A glutamate stands out in this site on the fluoroacetyl-CoA-specific thioesterase-like domain-containing protein from Gemella, placing a charge among largely nonpolar helix residues beside a strand lined with isoleucines and asparagines. All structures and outcomes described here are model predictions, and none has been tested experimentally.

The target sequence is: MNIKLNKLFEKNFLVEKQHSAKNMKSGDLEVLATPSLVAFMEQVSKEYLNTFLEDGCGSVGINININHIAPTLIGKTVLVKGCVKEIIKEKIIIFSLEAFENNKKIGDANHTRAIIDNKKFMKKLLDNN

The starting minibinder, 63 residues long, is: SITIDFEDDGQDFAELAVKAAAAYEAATGGEATSINIDRDFDEEALERGDEVPTRITVTNNFD

The predicted pose of the binder on its target:
């Protein structure tokens, strides 16, 4: 793997009706739901990591710890910035993430992903059912 | 805080966060703004081809 520590990556997300607390049934307001912010942060991390992976490999989230500290209205854009902070045994990737609306921080997270062989991981899930 | 365990069906964390946040609202009437999700994962067991843990734990917190 040729992943550089502390190298910034980022992605913009348009906040749409399906991302709202009301639509997610996690609240009554027409604002970005915390689960949607989880989705944005996991998505940007997964996509970034995937650019370094061989065919047949993917990743699974093994931890996320997120704080959602400010509301964002539907129609606004959220910028998620992240970097890789640590790589353990070329398998465990630890990310640090922040989210912004017009330079105002709206949340942060630590996120850990494990690189997996897709076939092995799916086999284990099916066998445990 | 409220803690919920899920069977690990390969779900993305967003899916789990939706379910957990809904349960939190139903129980408390409030919104979860701090969420911790842990997937039981044993890297060494997976590399050996051994049994991999099958649980995911979600904890919702107040600020």

The binder's first helix lies against that glutamate, target E42, and the nearby target residues P35, V38 and A39. Its second strand pairs with the target backbone from I62 to H68. Mutations are always in the binder, and each design is built from and compared with the best so far, called the working design.

The first design combines F to H at position 13, A to I at 14, V to L at 18 and D to Q at 38, and greatly underperforms in silico. Binder F13 originally rests against target E42, G61 to I64 and H111, while binder A14 meets target A39. The variant cannot be placed reliably, so a penalty from polar histidine or crowding by isoleucine remains conjecture.

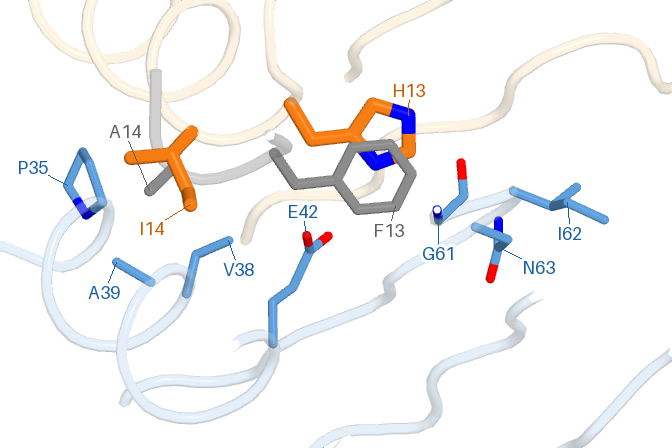
F to H at 13 and A to I at 14, with old side chains gray, new ones orange, and target residues including A39, E42 and I62 blue. Throughout, dashed lines are the polar contacts of just the one model drawn; a bond that most other predictions lack is treated as absent in the text.

With D to F at position 8 and A to P at 21, the design underperforms by a wide margin. Binder A21 had touched target P35, and no dependable pose remains. Proline lacks the backbone NH that a helix needs and may distort this one.

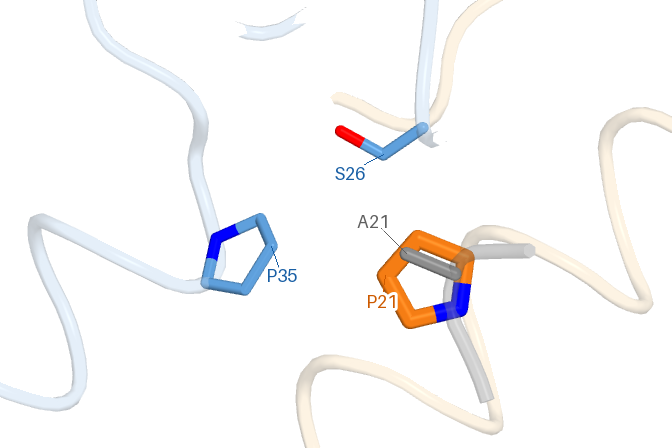
A to P at 21, beside target S26 and P35.

Pairing F to Y at position 13 with L to F at 46 underperforms severely. Binder Y13 keeps the ring's contacts and adds hydrogen bonds to the target backbone at G61, I62 and N63, while residue 46 stays peripheral. The new bonds may not repay the cost of burying a hydroxyl.

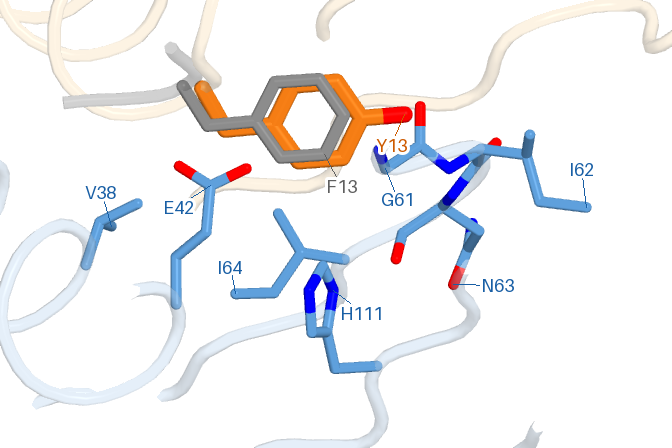
F to Y at 13, among target E42, G61 to I64 and H111.

The next design carries G to I at position 10, A to N at 32, I to Q at 35 and E to Q at 43. It underperforms heavily in silico, and its placement is uncertain. Binder I35 had leaned on target T34 and paired with target I66, a setting that plausibly disfavors polar glutamine.

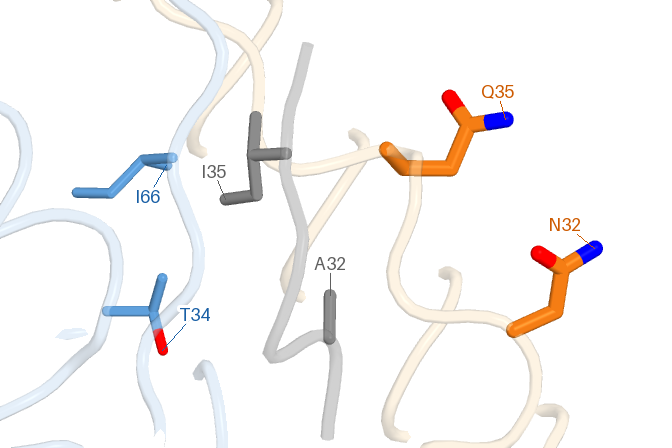
I to Q at 35 and A to N at 32, laid onto the earlier design's pose near target T34 and I66.

Combining D to E at position 8, A to I at 17, F to L at 41 and T to Q at 54 also underperforms greatly. Binder A17 had fitted against target P35 and V38, and binder F41 against target V60, I62, A114 and I116. Overfilling one spot and underfilling the other could be responsible, but there is no trustworthy pose to check.

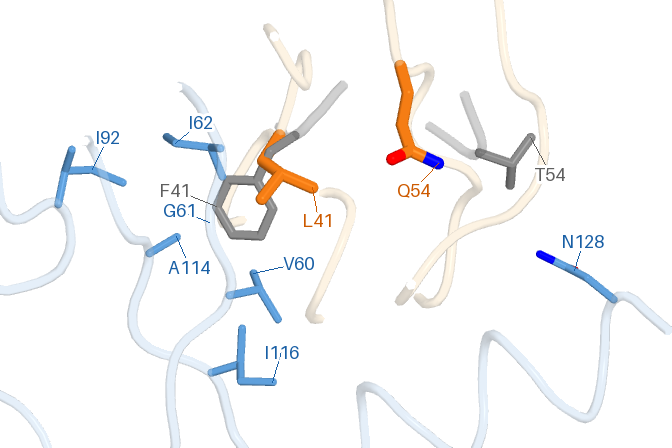
F to L at 41 and T to Q at 54, with target V60, I62, I116 and N128.

A design with D to P at position 12, F to M at 13, A to R at 22 and E to A at 31 outperforms the start in silico and becomes the working design. Losing binder D12 removes a negative charge near target E42, and binder M13 retains the ring's contacts except with target H111. Binder R22 forms a hydrogen bond to the backbone of target M24. Elsewhere, binder F41 gains contact with target I92, and binder E47 with target I116. Reduced repulsion may contribute, although no mutation is tested alone.

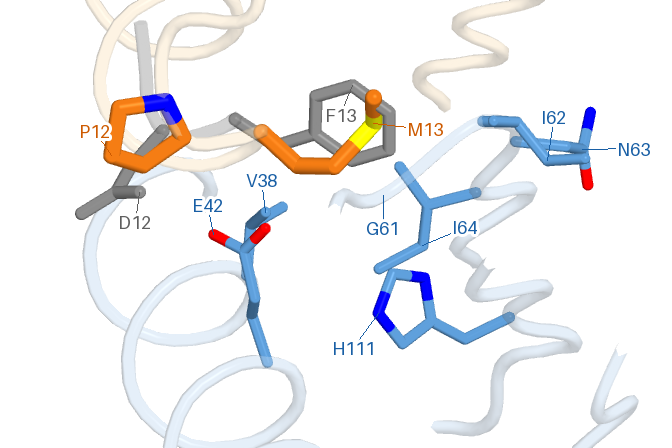
F to M at 13 and D to P at 12, near target E42, I64 and H111.

Adding R to V at position 39 and L to I at 46 gives a design that underperforms sharply. Binder V39 still pairs with target I62 but cannot supply arginine's hydrogen bond to the backbone of target G61. Binder E47 also parts from target I116 and D117, and either loss could matter.

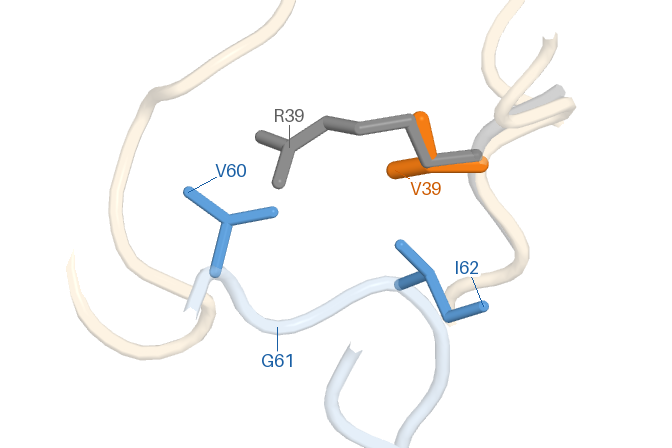
R to V at 39, beside target V60, G61 and I62.

Mutating M to I at position 13 and F to M at 41 yields a design that underperforms, though less drastically. Binder I13 no longer reaches target I62, and binder M41 gives up the ring's packing against target I62, I92 and A114. That nonpolar patch may prefer a broad, rigid side chain.

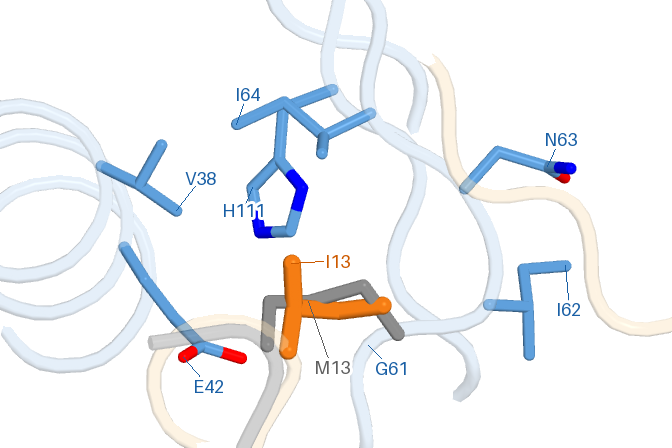
M to I at 13, with target E42, I62 and I64.

S to R at position 34, D to N at 38, R to E at 39 and L to H at 46 together underperform markedly in silico. Binder R34 loses serine's hydrogen bonds to target I66 and N67, and binder E39 cannot donate one to target G61. A new bond from binder N38 to target N63 apparently does not compensate.

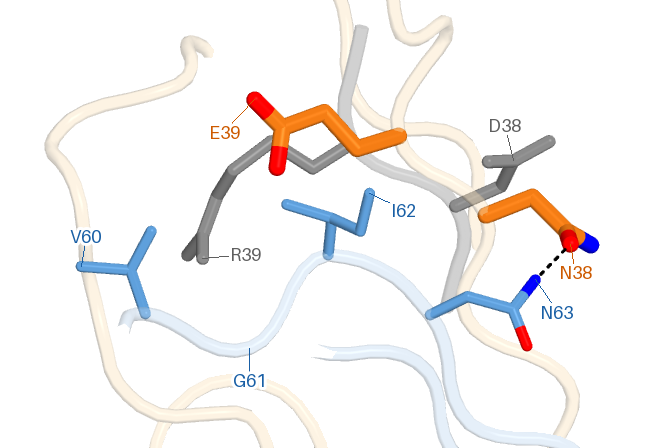
R to E at 39 and D to N at 38, along target V60 to N63.

The design bearing D to T at position 38 and E to A at 44 underperforms by a large margin. Binder T38 gains a hydrogen bond to target N63, and residue 44 has no lasting contact in either form, so the local changes do not explain the result. Farther away, binder N36 loses its bond to target N65, and binder E47 leaves target I116 and D117.

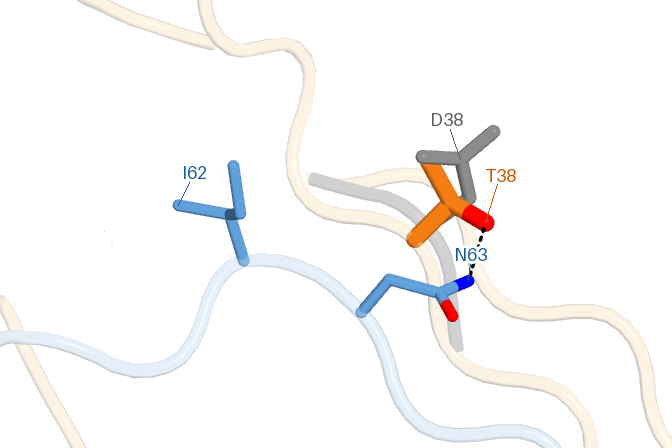
D to T at 38, next to target I62 and N63.

With I to S at position 37 and E to L at 43, the design greatly underperforms. Binder S37 adds hydrogen bonds but stops packing against target I64, while binder L43 exchanges a salt bridge to target K91 for added contact with target I92. Binder R39 also loses its bonds to target G61 and I62, suggesting that the strand pairing frays.

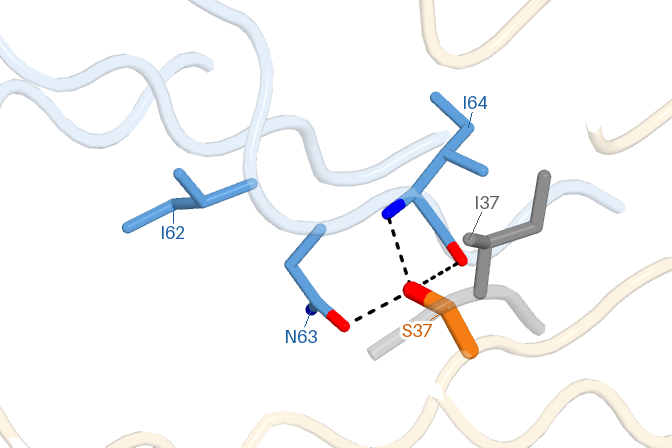
I to S at 37, opposite target I62, N63 and I64.

I to S at position 37 recurs alongside I to L at 35, and this design also underperforms heavily. Backbone pairing survives at both positions, but binder L35 loses its packing against target T34, and binder S37 against target I64. Both serine designs suggest that extra hydrogen bonds substitute poorly for nonpolar contact here.

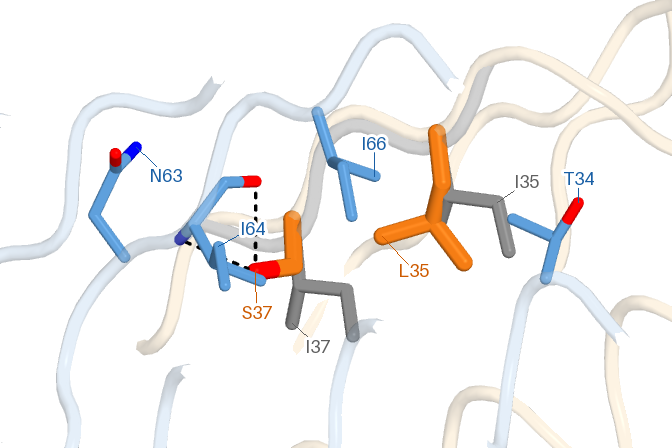
I to L at 35 and I to S at 37, with target T34, I64 and I66.

E to A at position 25 with I to E at 37 underperforms severely in silico. The original side chains touched target S26 and I64, respectively, and the variant has no reliable placement. A charge against target I64 is probably costly, since carboxylates resist leaving water.

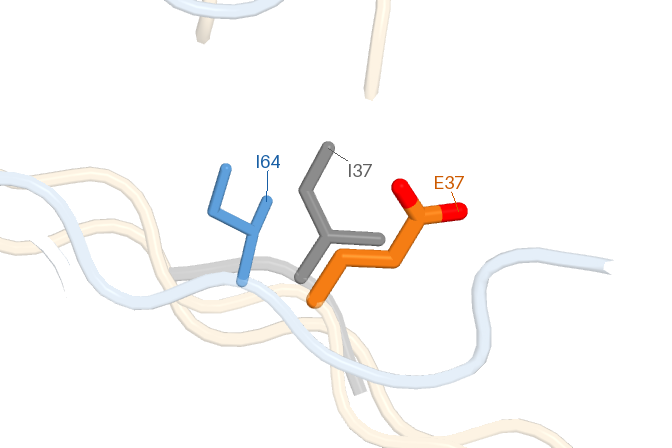
I to E at 37, beside target I64.

A design with D to S at position 8 and F to Y at 41 outperforms the working design, and both mutations are carried forward. Binder Y41 covers target I62, I92 and A114 as phenylalanine did, while residue 8 makes no persistent contact before or after. An aromatic ring appears to suit this patch, but the contacts do not explain the gain.

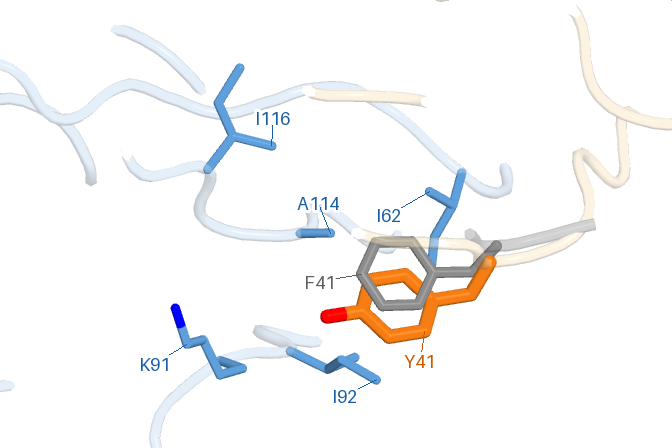
F to Y at 41, among target I62, I92 and A114.

Introducing N to Y at position 36, R to H at 39, E to A at 47 and F to Y at 62 makes the design underperform greatly. Binder Y36 loses the hydrogen bond to target N65, binder H39 loses the one to target G61, and binder A47 falls short of target I116 and D117. New packing of binder Y62 against target I69 seems insufficient in exchange.

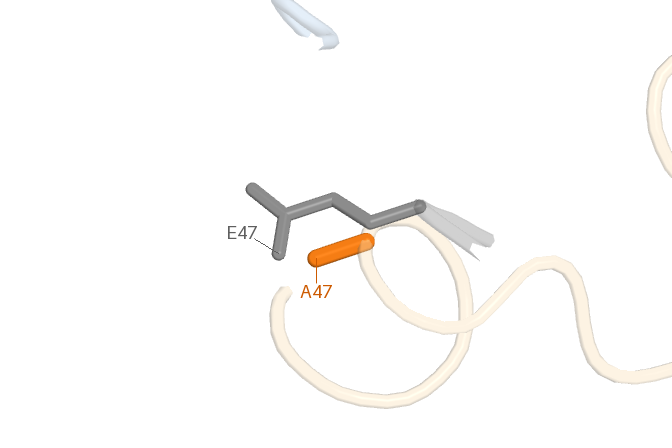
E to A at 47, with the old binder laid onto the new pose and no target residue near enough to draw.

V to W at position 18 with R to E at 22 performs about level with the working design and is not retained. Binder W18 keeps contact with target P35 and trades target M24 for target A21 and A33. Binder E22 loses arginine's bond to the backbone of target M24, so gains and losses may cancel.

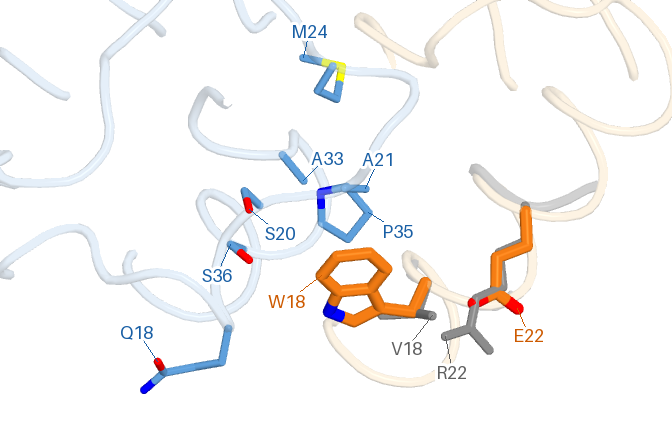
V to W at 18 and R to E at 22, near target A21, M24, A33 and P35.

The combination of A to I at position 14 and R to S at 39 underperforms sharply in silico. Binder I14 still touches target A39 but loses its backbone hydrogen bond to target E42, and binder Y41 slips off target I92 and A114. Like the other replacements for binder R39, serine forfeits the bond to target G61, which points to a role for arginine's long reach.

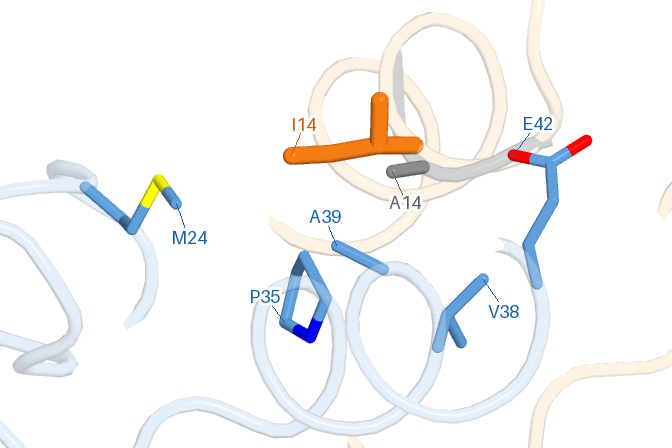
A to I at 14, facing target V38, A39 and E42.

With M to L at position 13 and G to R at 30, the design outperforms the working design in silico and replaces it. Binder L13 matches methionine's contacts with target E42, G61, N63 and I64, binder A14 gains target V38, and residue 30 remains without a stable partner. Leucine may fit more snugly, although the contacts leave the cause open.

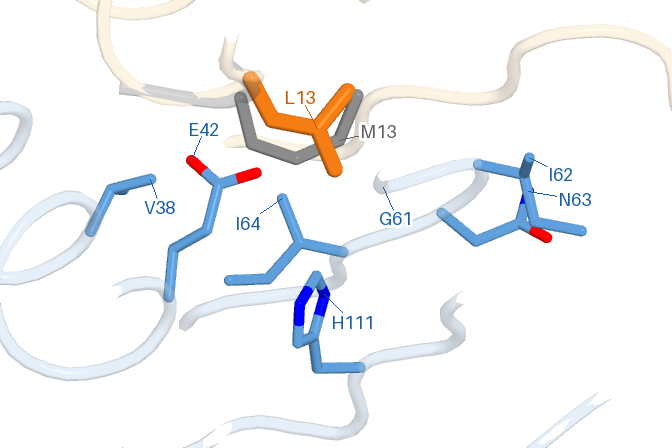
M to L at 13, among target V38, E42, G61 and I64.

A design with A to L at position 17, A to M at 21, E to L at 25 and I to G at 37 underperforms by a wide margin. Binder L17 keeps alanine's partners, binder M21 extends to target S26 and T34, and binder L25 shifts to target G27, shedding a like charge near target D28. However, binder G37 has no side chain to cover target I64, and binder L13 stops packing against target E42. Added helix bulk and a more flexible strand may both disturb the fit.

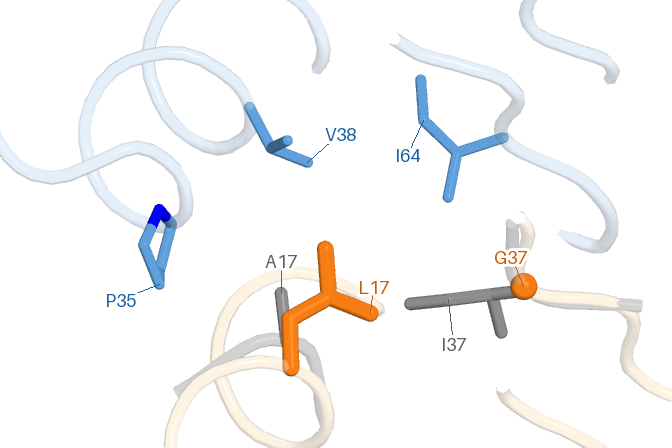
I to G at 37 and A to L at 17, with target P35, V38 and I64.

The best design overall carries S8, P12, L13, R22, R30, A31 and Y41. It far outperforms the start in silico and has a confidently predicted interface. Its sequence is: SITIDFESDGQPLAELAVKAARAYEAATGRAATSINIDRDYDEEALERGDEVPTRITVTNNFD

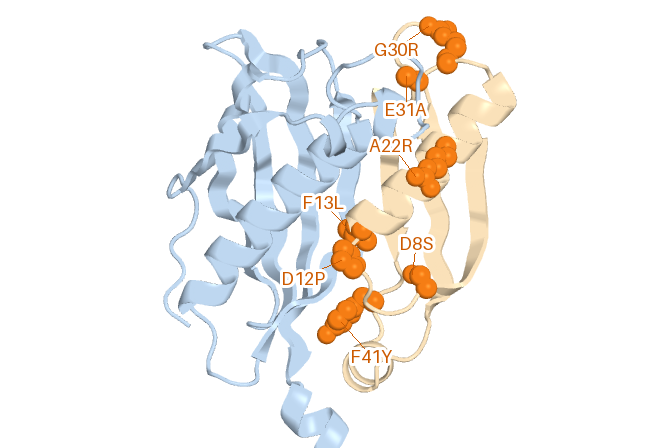
The whole final complex, with the target pale blue, the binder pale orange and side chains that differ from the start as orange spheres.

Because every design changes several residues, preferences at single positions are inferences. The predictions favor a binder strand paired with target I62 to H68, with isoleucines at binder positions 35 and 37 against target T34, I66 and I64. Small polar residues at binder positions 34 and 36 suit the target's asparagines, and arginine at binder position 39 reaches the backbone of target G61. An aromatic residue at binder position 41, preferably tyrosine, covers target I62, I92 and A114, while binder E43 pairs with target K91 and binder E47 lies against target I116.

Along the binder's first helix, the predictions favor leucine or methionine at 13, alanines at 14, 17 and 21, and no acidic residue just before it at 12, near target E42. Binder positions 18 and 22 appear more tolerant. The changes to avoid in the binder are polar rings at 13, proline within the helix, added bulk at those alanines, polar residues or glycine at 37, and loss of R39 or the ring at 41.